Target, the protein-export protein SecB from Rickettsia conorii: MSTINTDTNETMPHISVNAQYIKDLSLENPSAPSSLAALDQRPQIDLSLDINITNLSEENFYEVELNIEAIARNEKYKLFQIELKYAGVFNLINIDSEQHPVLLSVHCPAMIFPFARKIIASCTQDAGFQPLMIDPIDFGALYHKKMSEHQN

Starting minibinder: GISARDRALALALQEQLAMFWRSLDPVEDKALKRVLLNAFKRTLEAFKADYKASVDDPNAVMKGTVEEDEDGNASLTLGLSGDPELEATYFMPN

Computed backbone of the complex, before any changes:
């Protein structure tokens, strides 16, 4: 019998990260090789981020997806464009449902962001550029701004 | 010394950690705050590893520790080896 003592599991609040994965990754390096000769110019990076949260079929299971796009340009070239959808599956165990929105919008994204950041750095480095280290994201500020707009 | 680029990256990562840390303070459920503090500690280690992978200078080491006292108060100390101006301490009362 492989049954575990259930008394300790039923009362403890917990956040389980059940999986992490790339859903989509694309890199465009449209001006290579010419652009690689101009790497002494500091690029301008245009970054966008969206967070998508999906209820899964099992109760209290959610997919949290970071959708990140970065476009690097200098005065002569579009250097690269990278798009990444990186996600994790989270189980929110013994946590009141009124807490779920902030956890899914602030804390769960913060738990997986370093890995998305590493993927982008590694991919841009493999494309022949200095690794792109995207700036830190204040998920708390993003959440509060969205809630302020929703509540008026 | 540590390059301006490596210092700027450390500061940027410290700001991300500080934002996450501050997001724990309004959490009133103590059991949930404990869960989040443990998740923060895992995230802190991931950020330290990410910084190490992002820099060529072996002496550029991001420092980060969480300490808790008998009353349940917690503190976060962040720093960069060789740069005392980047050391910062953040508090979270119980």
């Amino acid at each position: 019998m492989s049954t575990i003592n259930t008394d300790t599991n039923e009362t403890m609040p917990h956040i389980s990260v059940n999986a992490q994965y790339i859903k989509d990754l694309s890199l465009e390096n449209p001006s290579a090789p010419s652009s690689l000769a101009a790497l002494d110019q500091r690029p301008q990076i245009d970054l966008s981020l969206d967070i998508n949260i999906t209820n899964l079929s099992e109760e209290n299971f959610y997919e949290v997806e970071l959708n990140i796009e970065a476009i690097a340009r200098n005065e002569k070239y579009k250097l690269f464009q990278i798009e990444l959808k990186y996600a994790g599956v989270f189980n929110l165990i013994n946590i009141d449902s009124e807490q779920h929105p902030v956890l899914l919008s602030v804390h769960c994204p913060a738990m997986i962001f370093p890995f998305a950041r590493k993927i982008i750095a590694s991919c841009t480095q493999d494309a022949g550029f200095q690794p792109l280290m995207i700036d830190p994201i204040d998920f708390g500020a993003l959440y509060h701004k969205k809630m302020s707009e929703h509540q008026n | 010394g540590i390059s301006a680029r490596d210092r700027a990256l450390a500061l940027a990562l410290q700001e991300q950690l500080a934002m996450f840390w501050r997001s724990l303070d309004p959490v009133e459920d103590k059991a949930l705050k404990r869960v989040l503090l443990n998740a923060f500690k895992r995230t802190l280690e991931a950020f330290k590893a990410d910084y190490k992978a992002s820099v060529d200078d072996p002496n550029a080491v991001m420092k980060g520790t969480v300490e808790e006292d008998e009353d349940g108060n917690a503190s976060l100390t962040l720093g960069l080896s060789g740069d005392p101006e980047l050391e910062a301490t953040y508090f979270m009362p119980n």

All structures and binding outcomes below were predicted, not measured.

## Candidate 1: L13Y

Leu13, in the binder's first helix, only grazed target Arg117. Assessed L13Y; the binder was predicted to perform like its parent, the starting design. The tyrosine lay against target Pro114, and binder Met19 picked up target Ile137, but the added packing brought no clear benefit. Leu13 stayed.

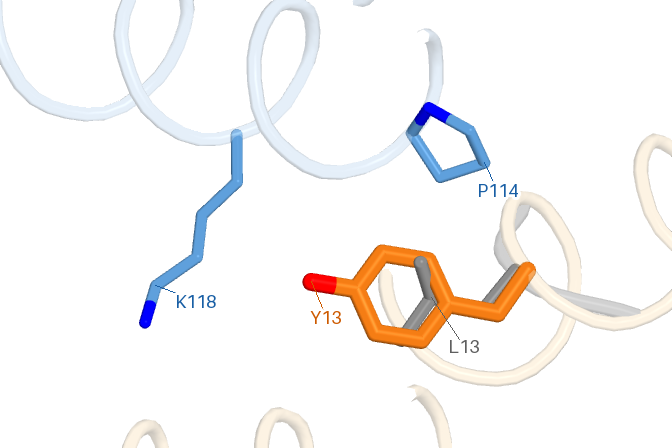
L13Y near target Pro114 and Lys118, with the old side chain gray, the new one orange and target residues blue. Each close-up shows one of several predicted models, with close polar atoms joined by dashes; a bond that most other predictions lack is treated as absent in the text.

## Candidate 2: F47V

Phe47, in the binder's second helix, rested on target Pro114. For F47V, the model expected binding to rise sharply. Valine kept the proline contact, and binder Glu15 reached target Pro136. The phenyl ring may have been too bulky to let the binder settle against this target helix. This candidate became the parent.

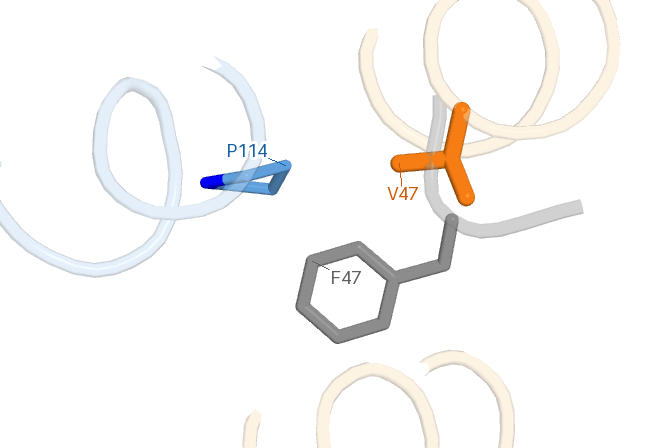
F47V beside target Pro114.

## Candidate 3: D50W

Binder Asp50, in helix 2, lay against target Lys118 and formed a salt bridge with it. For the D50W variant, the predicted strength of binding shrank. Tryptophan touched target Phe115 and Lys118 but could not pair with the charge. Its bulk, perhaps together with the lost bridge, probably outweighed the new packing. The swap was dropped.

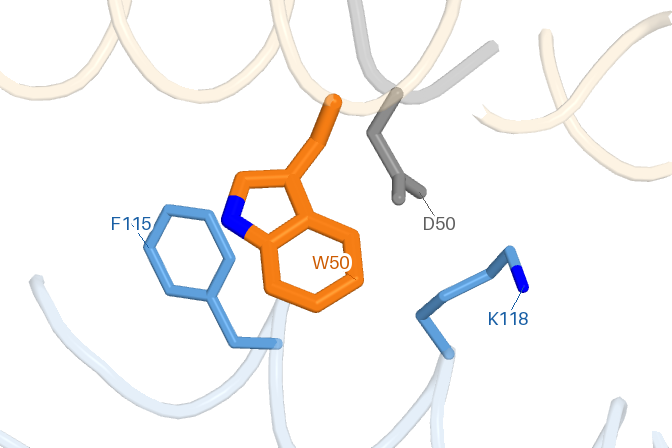
D50W with target Phe115 and Lys118.

## Candidate 4: V35L

Binder Val35, in helix 2, sat against target Pro13, His14 and Ile15, where a loop enters a strand. V35L was expected to weaken the complex considerably. Leucine kept those neighbours and added target Ile95, so the contacts alone did not explain the loss. A compact, beta-branched shape may fit better here. Val35 was retained.

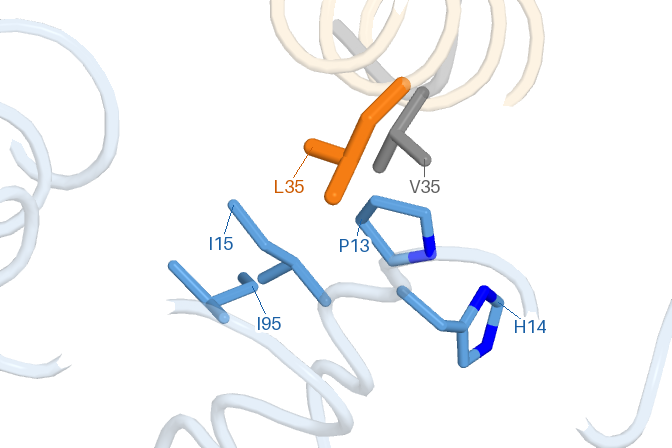
V35L among target Pro13, His14, Ile15 and Ile95.

## Candidate 5: F20L

Binder Phe20, in helix 1, covered Ala110 and Met111 on a target helix. Computed F20L against the parent; the outcome was strongly negative for binding. Leucine reached only Ala110 of that pair, and binder Gln16 lost its packing against target Pro136. The broad ring was probably needed to span this nonpolar patch, and it stayed.

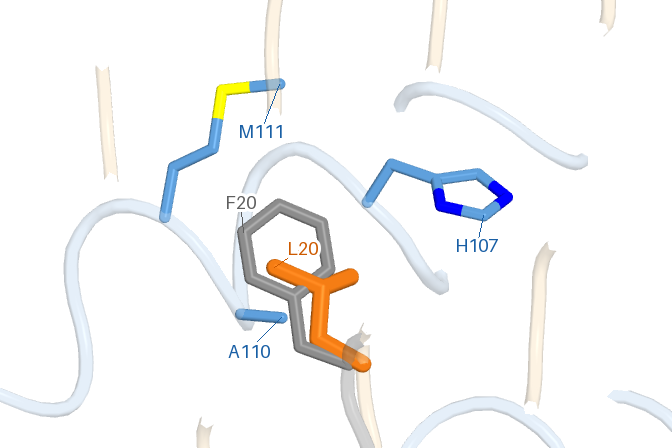
F20L with target His107, Ala110 and Met111.

## Candidate 6: R42E

Binder Arg42, in helix 2, made only glancing contact with target Ile15. Assessed R42E; the binder was predicted to outperform the parent. Glutamate itself merely brushed target His14 and Ile15.

Elsewhere, binder Arg5 gained a hydrogen bond to target Ser122 and a salt bridge with target Asp126, and binder Ala8 met target Pro131. Binder Leu9, Glu15 and Val47 lost their packing against target Met133, Pro136 and Pro114, respectively. The charge reversal may have shifted how the binder sat, though no local contact explained the gain. R42E was carried forward with F47V.

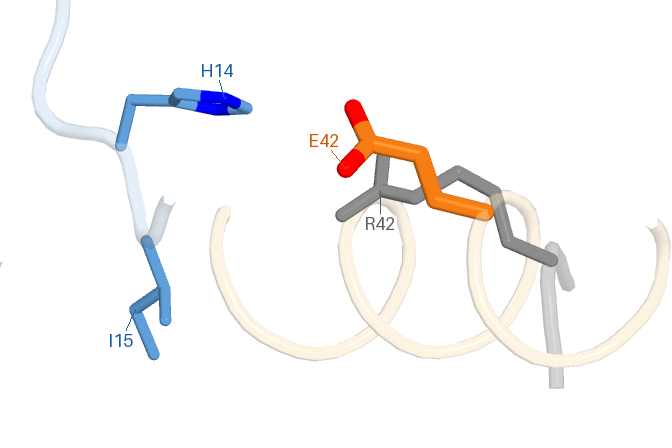
R42E near target His14 and Ile15.

## Candidate 7: Q16D

Binder Gln16, in helix 1, touched target Phe113, Pro114 and Pro136 and hydrogen-bonded to the backbone of target Ile137. For Q16D, the model expected binding to rise substantially. Aspartate lay against target Phe113 and Arg117 and formed a salt bridge with the arginine. That charge pair was plausibly worth more than the backbone bond it replaced.

Binder Leu9 regained target Met133, and binder Leu13 settled against target Arg117. Binder Arg5 traded packing for a hydrogen bond at target Gln125 and lost its bridge to target Asp126, while binder Ala8 left target Pro131. Q16D joined the parent.

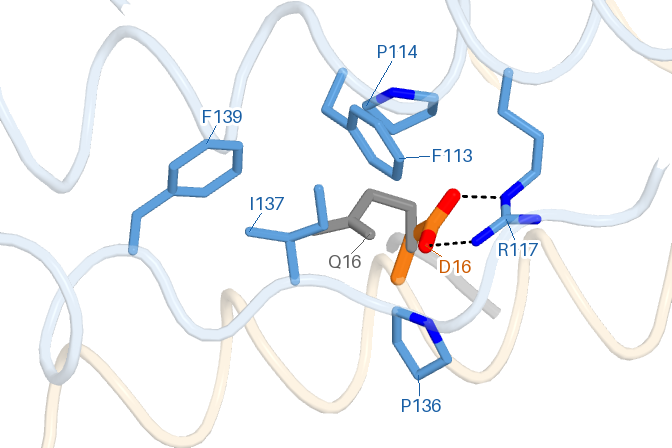
Q16D with target Phe113, Pro114, Arg117, Pro136, Ile137 and Phe139.

## Candidate 8: A8I

Binder Ala8, in helix 1, scarcely reached target Met133. For the A8I variant, the modelled strength of binding persisted. Isoleucine made fuller contact with that methionine and binder Asp16 met target Pro114, but binder Arg5 lost its hydrogen bond to target Ser122. The extra nonpolar surface seemed to add little, and Ala8 remained.

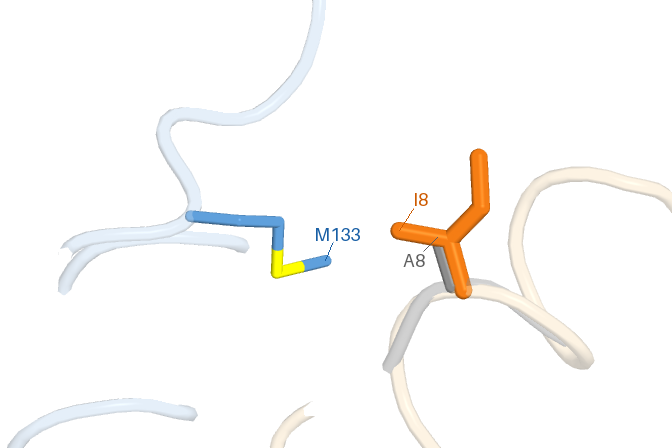
A8I beside target Met133.

## Candidate 9: A39L

Binder Ala39, in helix 2, rested against target Met111. A39L was expected to leave the complex about as strong as before. Leucine kept that contact and extended to target Ile15, while binder Asp16 touched target Pro114. The site apparently had room for a larger side chain without needing one. The parent stood.

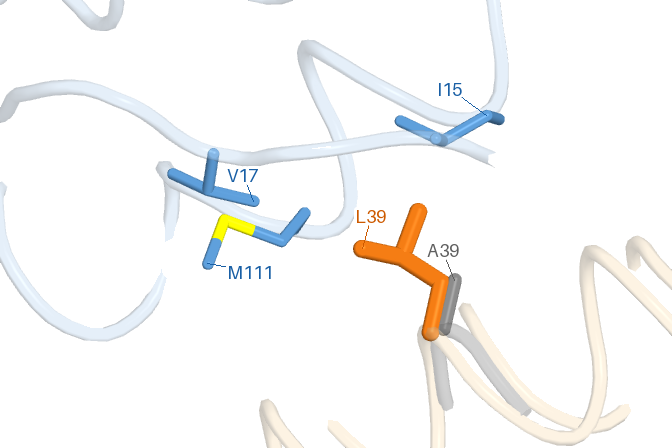
A39L with target Ile15, Val17 and Met111.

## Candidate 10: L36V

Binder Leu36, in helix 2, lay across target Leu103 and His107. Computed L36V against the parent; the outcome was flat for binding. The shorter valine reached only the histidine, and binder Arg5 lost its bond to target Ser122. Neither lost contact appeared essential. The swap was not kept.

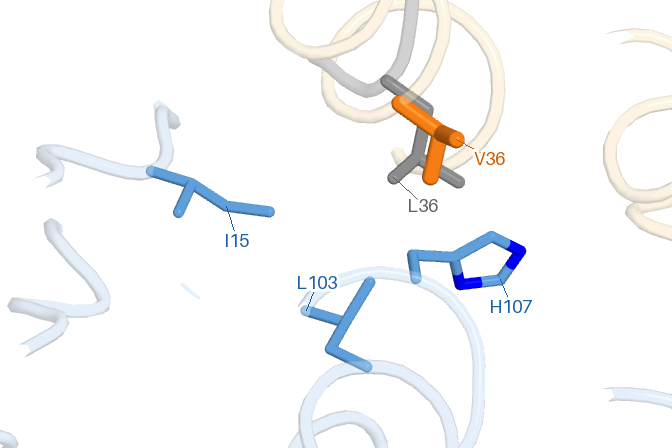
L36V with target Ile15, Leu103 and His107.

## Candidate 11: D29E

Asp29, in a binder loop, hydrogen-bonded to target Gln99. Assessed D29E; predicted binding roughly matched the parent's. Glutamate gave up that bond and came near the like charge of target Asp96, and binder Arg5 again let go of target Ser122. Loop flexibility and surrounding water may have softened these costs. The binder kept Asp29.

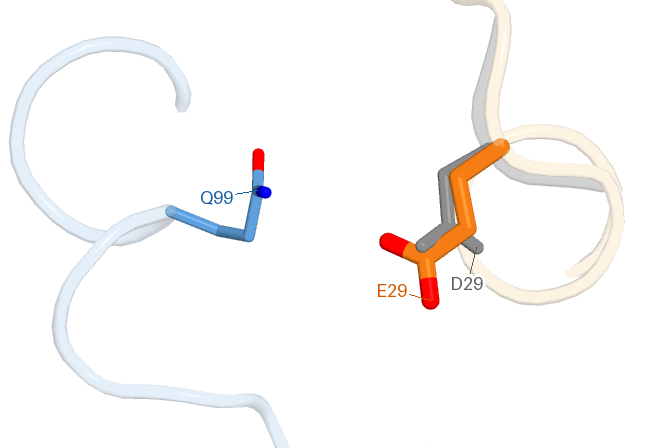
D29E near target Gln99.

## Candidate 12: L32I

Binder Leu32, in helix 2, touched target Gln99 and Leu103. For L32I, the model expected binding to hold. Isoleucine stayed against the glutamine and exchanged target Leu103 for target Ile95, so one nonpolar contact probably stood in for another. The parent was unchanged.

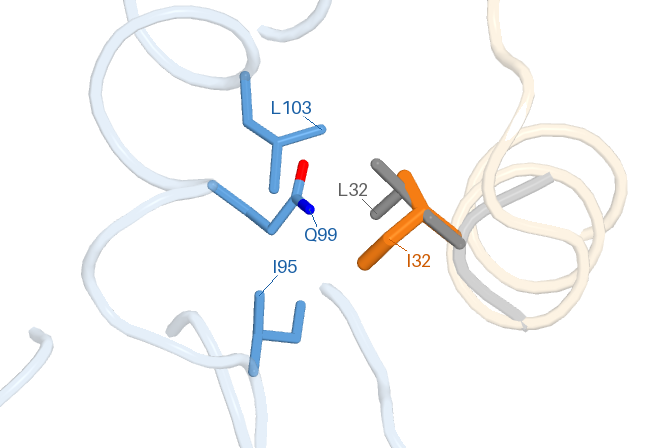
L32I among target Ile95, Gln99 and Leu103.

## Candidate 13: R5E

Binder Arg5, in helix 1, hydrogen-bonded to target Ser122 and Gln125. For the R5E variant, the computed strength of binding stayed about level. Glutamate made neither bond and leaned on target Pro131 instead. Tolerance of a full charge reversal suggested that those bonds contributed little. The swap was set aside.

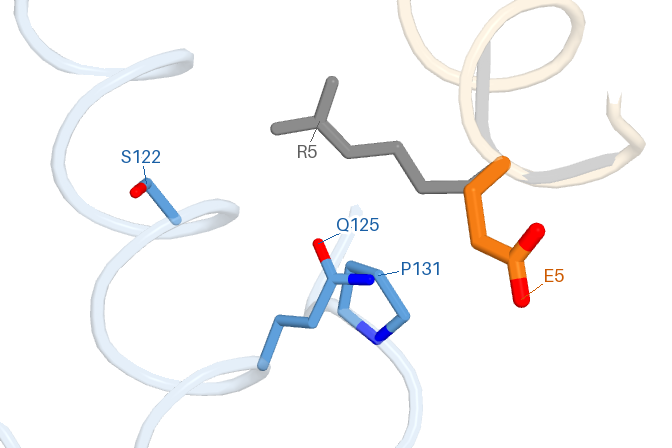
R5E with target Ser122, Gln125 and Pro131.

## Candidate 14: D50G

In this parent, binder Asp50 touched target Phe115 and paired with target Lys118. D50G was expected to leave the strength of the complex essentially unchanged. Glycine made a backbone hydrogen bond to the lysine, while binder Ser54 lost its packing there. The salt bridge thus looked dispensable, which pointed to bulk as the likelier trouble with D50W, although that swap had a different parent. Asp50 stayed.

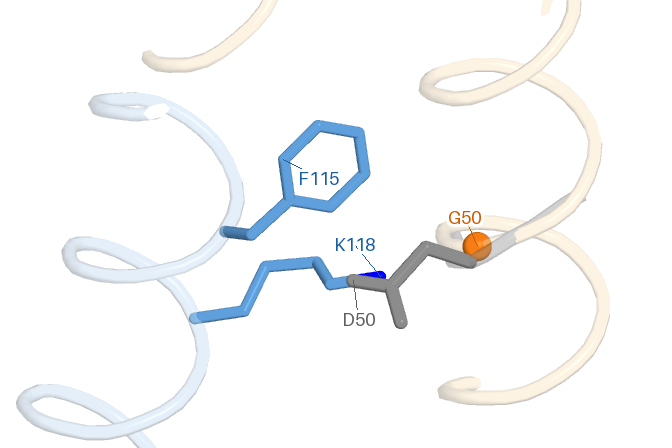
D50G with target Phe115 and Lys118.

## Candidate 15: G1S

Gly1, at the binder's N-terminus, had no lasting contact with the target. Computed G1S against the parent; the outcome was neutral for binding. Serine found no stable partner either, presumably because this end lay away from the interface. Gly1 was retained.

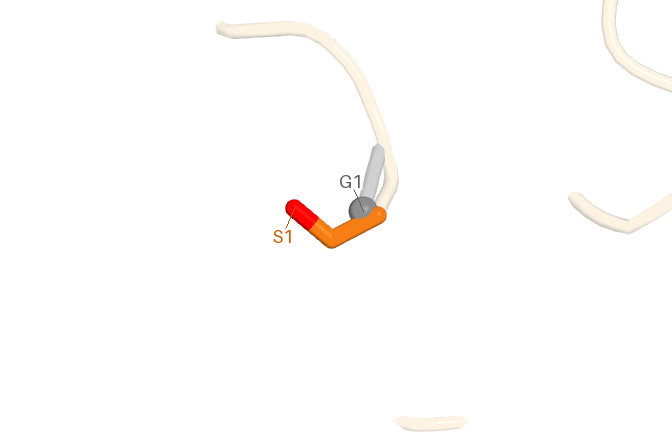
G1S, with no target residue near enough to draw.

## Candidate 16: M19R

Binder Met19, in helix 1, lay along Pro136, Ile137 and Asp138 of a target loop. Assessed M19R; the binder was predicted to do about as well as the parent. Arginine kept target Pro136 and formed a salt bridge with target Asp138, but lost target Ile137. The charge pair seemingly just offset the reduced packing. Met19 stayed.

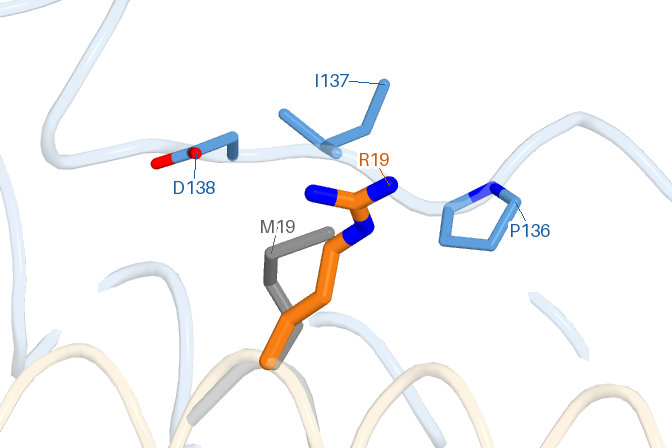
M19R along target Pro136, Ile137 and Asp138.

## Final design and target preferences

The best design was candidate 7, Q16D/R42E/F47V, which was predicted to bind far better than the start, with a confidently modelled interface.

Final sequence: GISARDRALALALQEDLAMFWRSLDPVEDKALKRVLLNAFKETLEAVKADYKASVDDPNAVMKGTVEEDEDGNASLTLGLSGDPELEATYFMPN

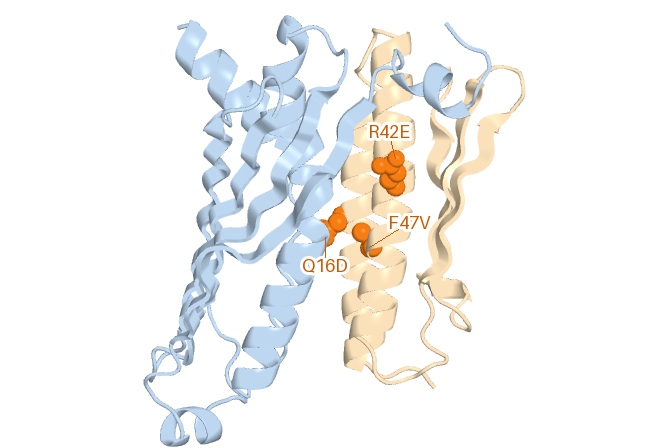
The final complex, with the target pale blue, the binder pale orange and the Q16D/R42E/F47V side chains as orange spheres.

The predictions favored two binder helices laid over the target's helical surface from Gln99 to Gln125, with further contacts to target Pro13–Ile15 and the loop around Pro136. On binder helix 1, they favored aspartate at position 16, paired with target Arg117, and an aromatic ring at 20, over target His107, Ala110 and Met111. On helix 2, they favored compact valines at 35, against target Pro13–Ile15, and at 47, against target Pro114 and Phe115. Glutamate was preferred to arginine at 42, for reasons the contacts left unclear.

The choices to avoid, by these predictions, were leucine at binder position 20 or 35 and large aromatics at 47 or 50. The single swaps tried at binder positions 1, 5, 8, 13, 19, 29, 32, 36 and 39 made little difference, as did glycine at 50. Reaching more target residues did not reliably improve predicted binding, which seemed to depend more on side chains sized to their sites and a well-placed charge pair.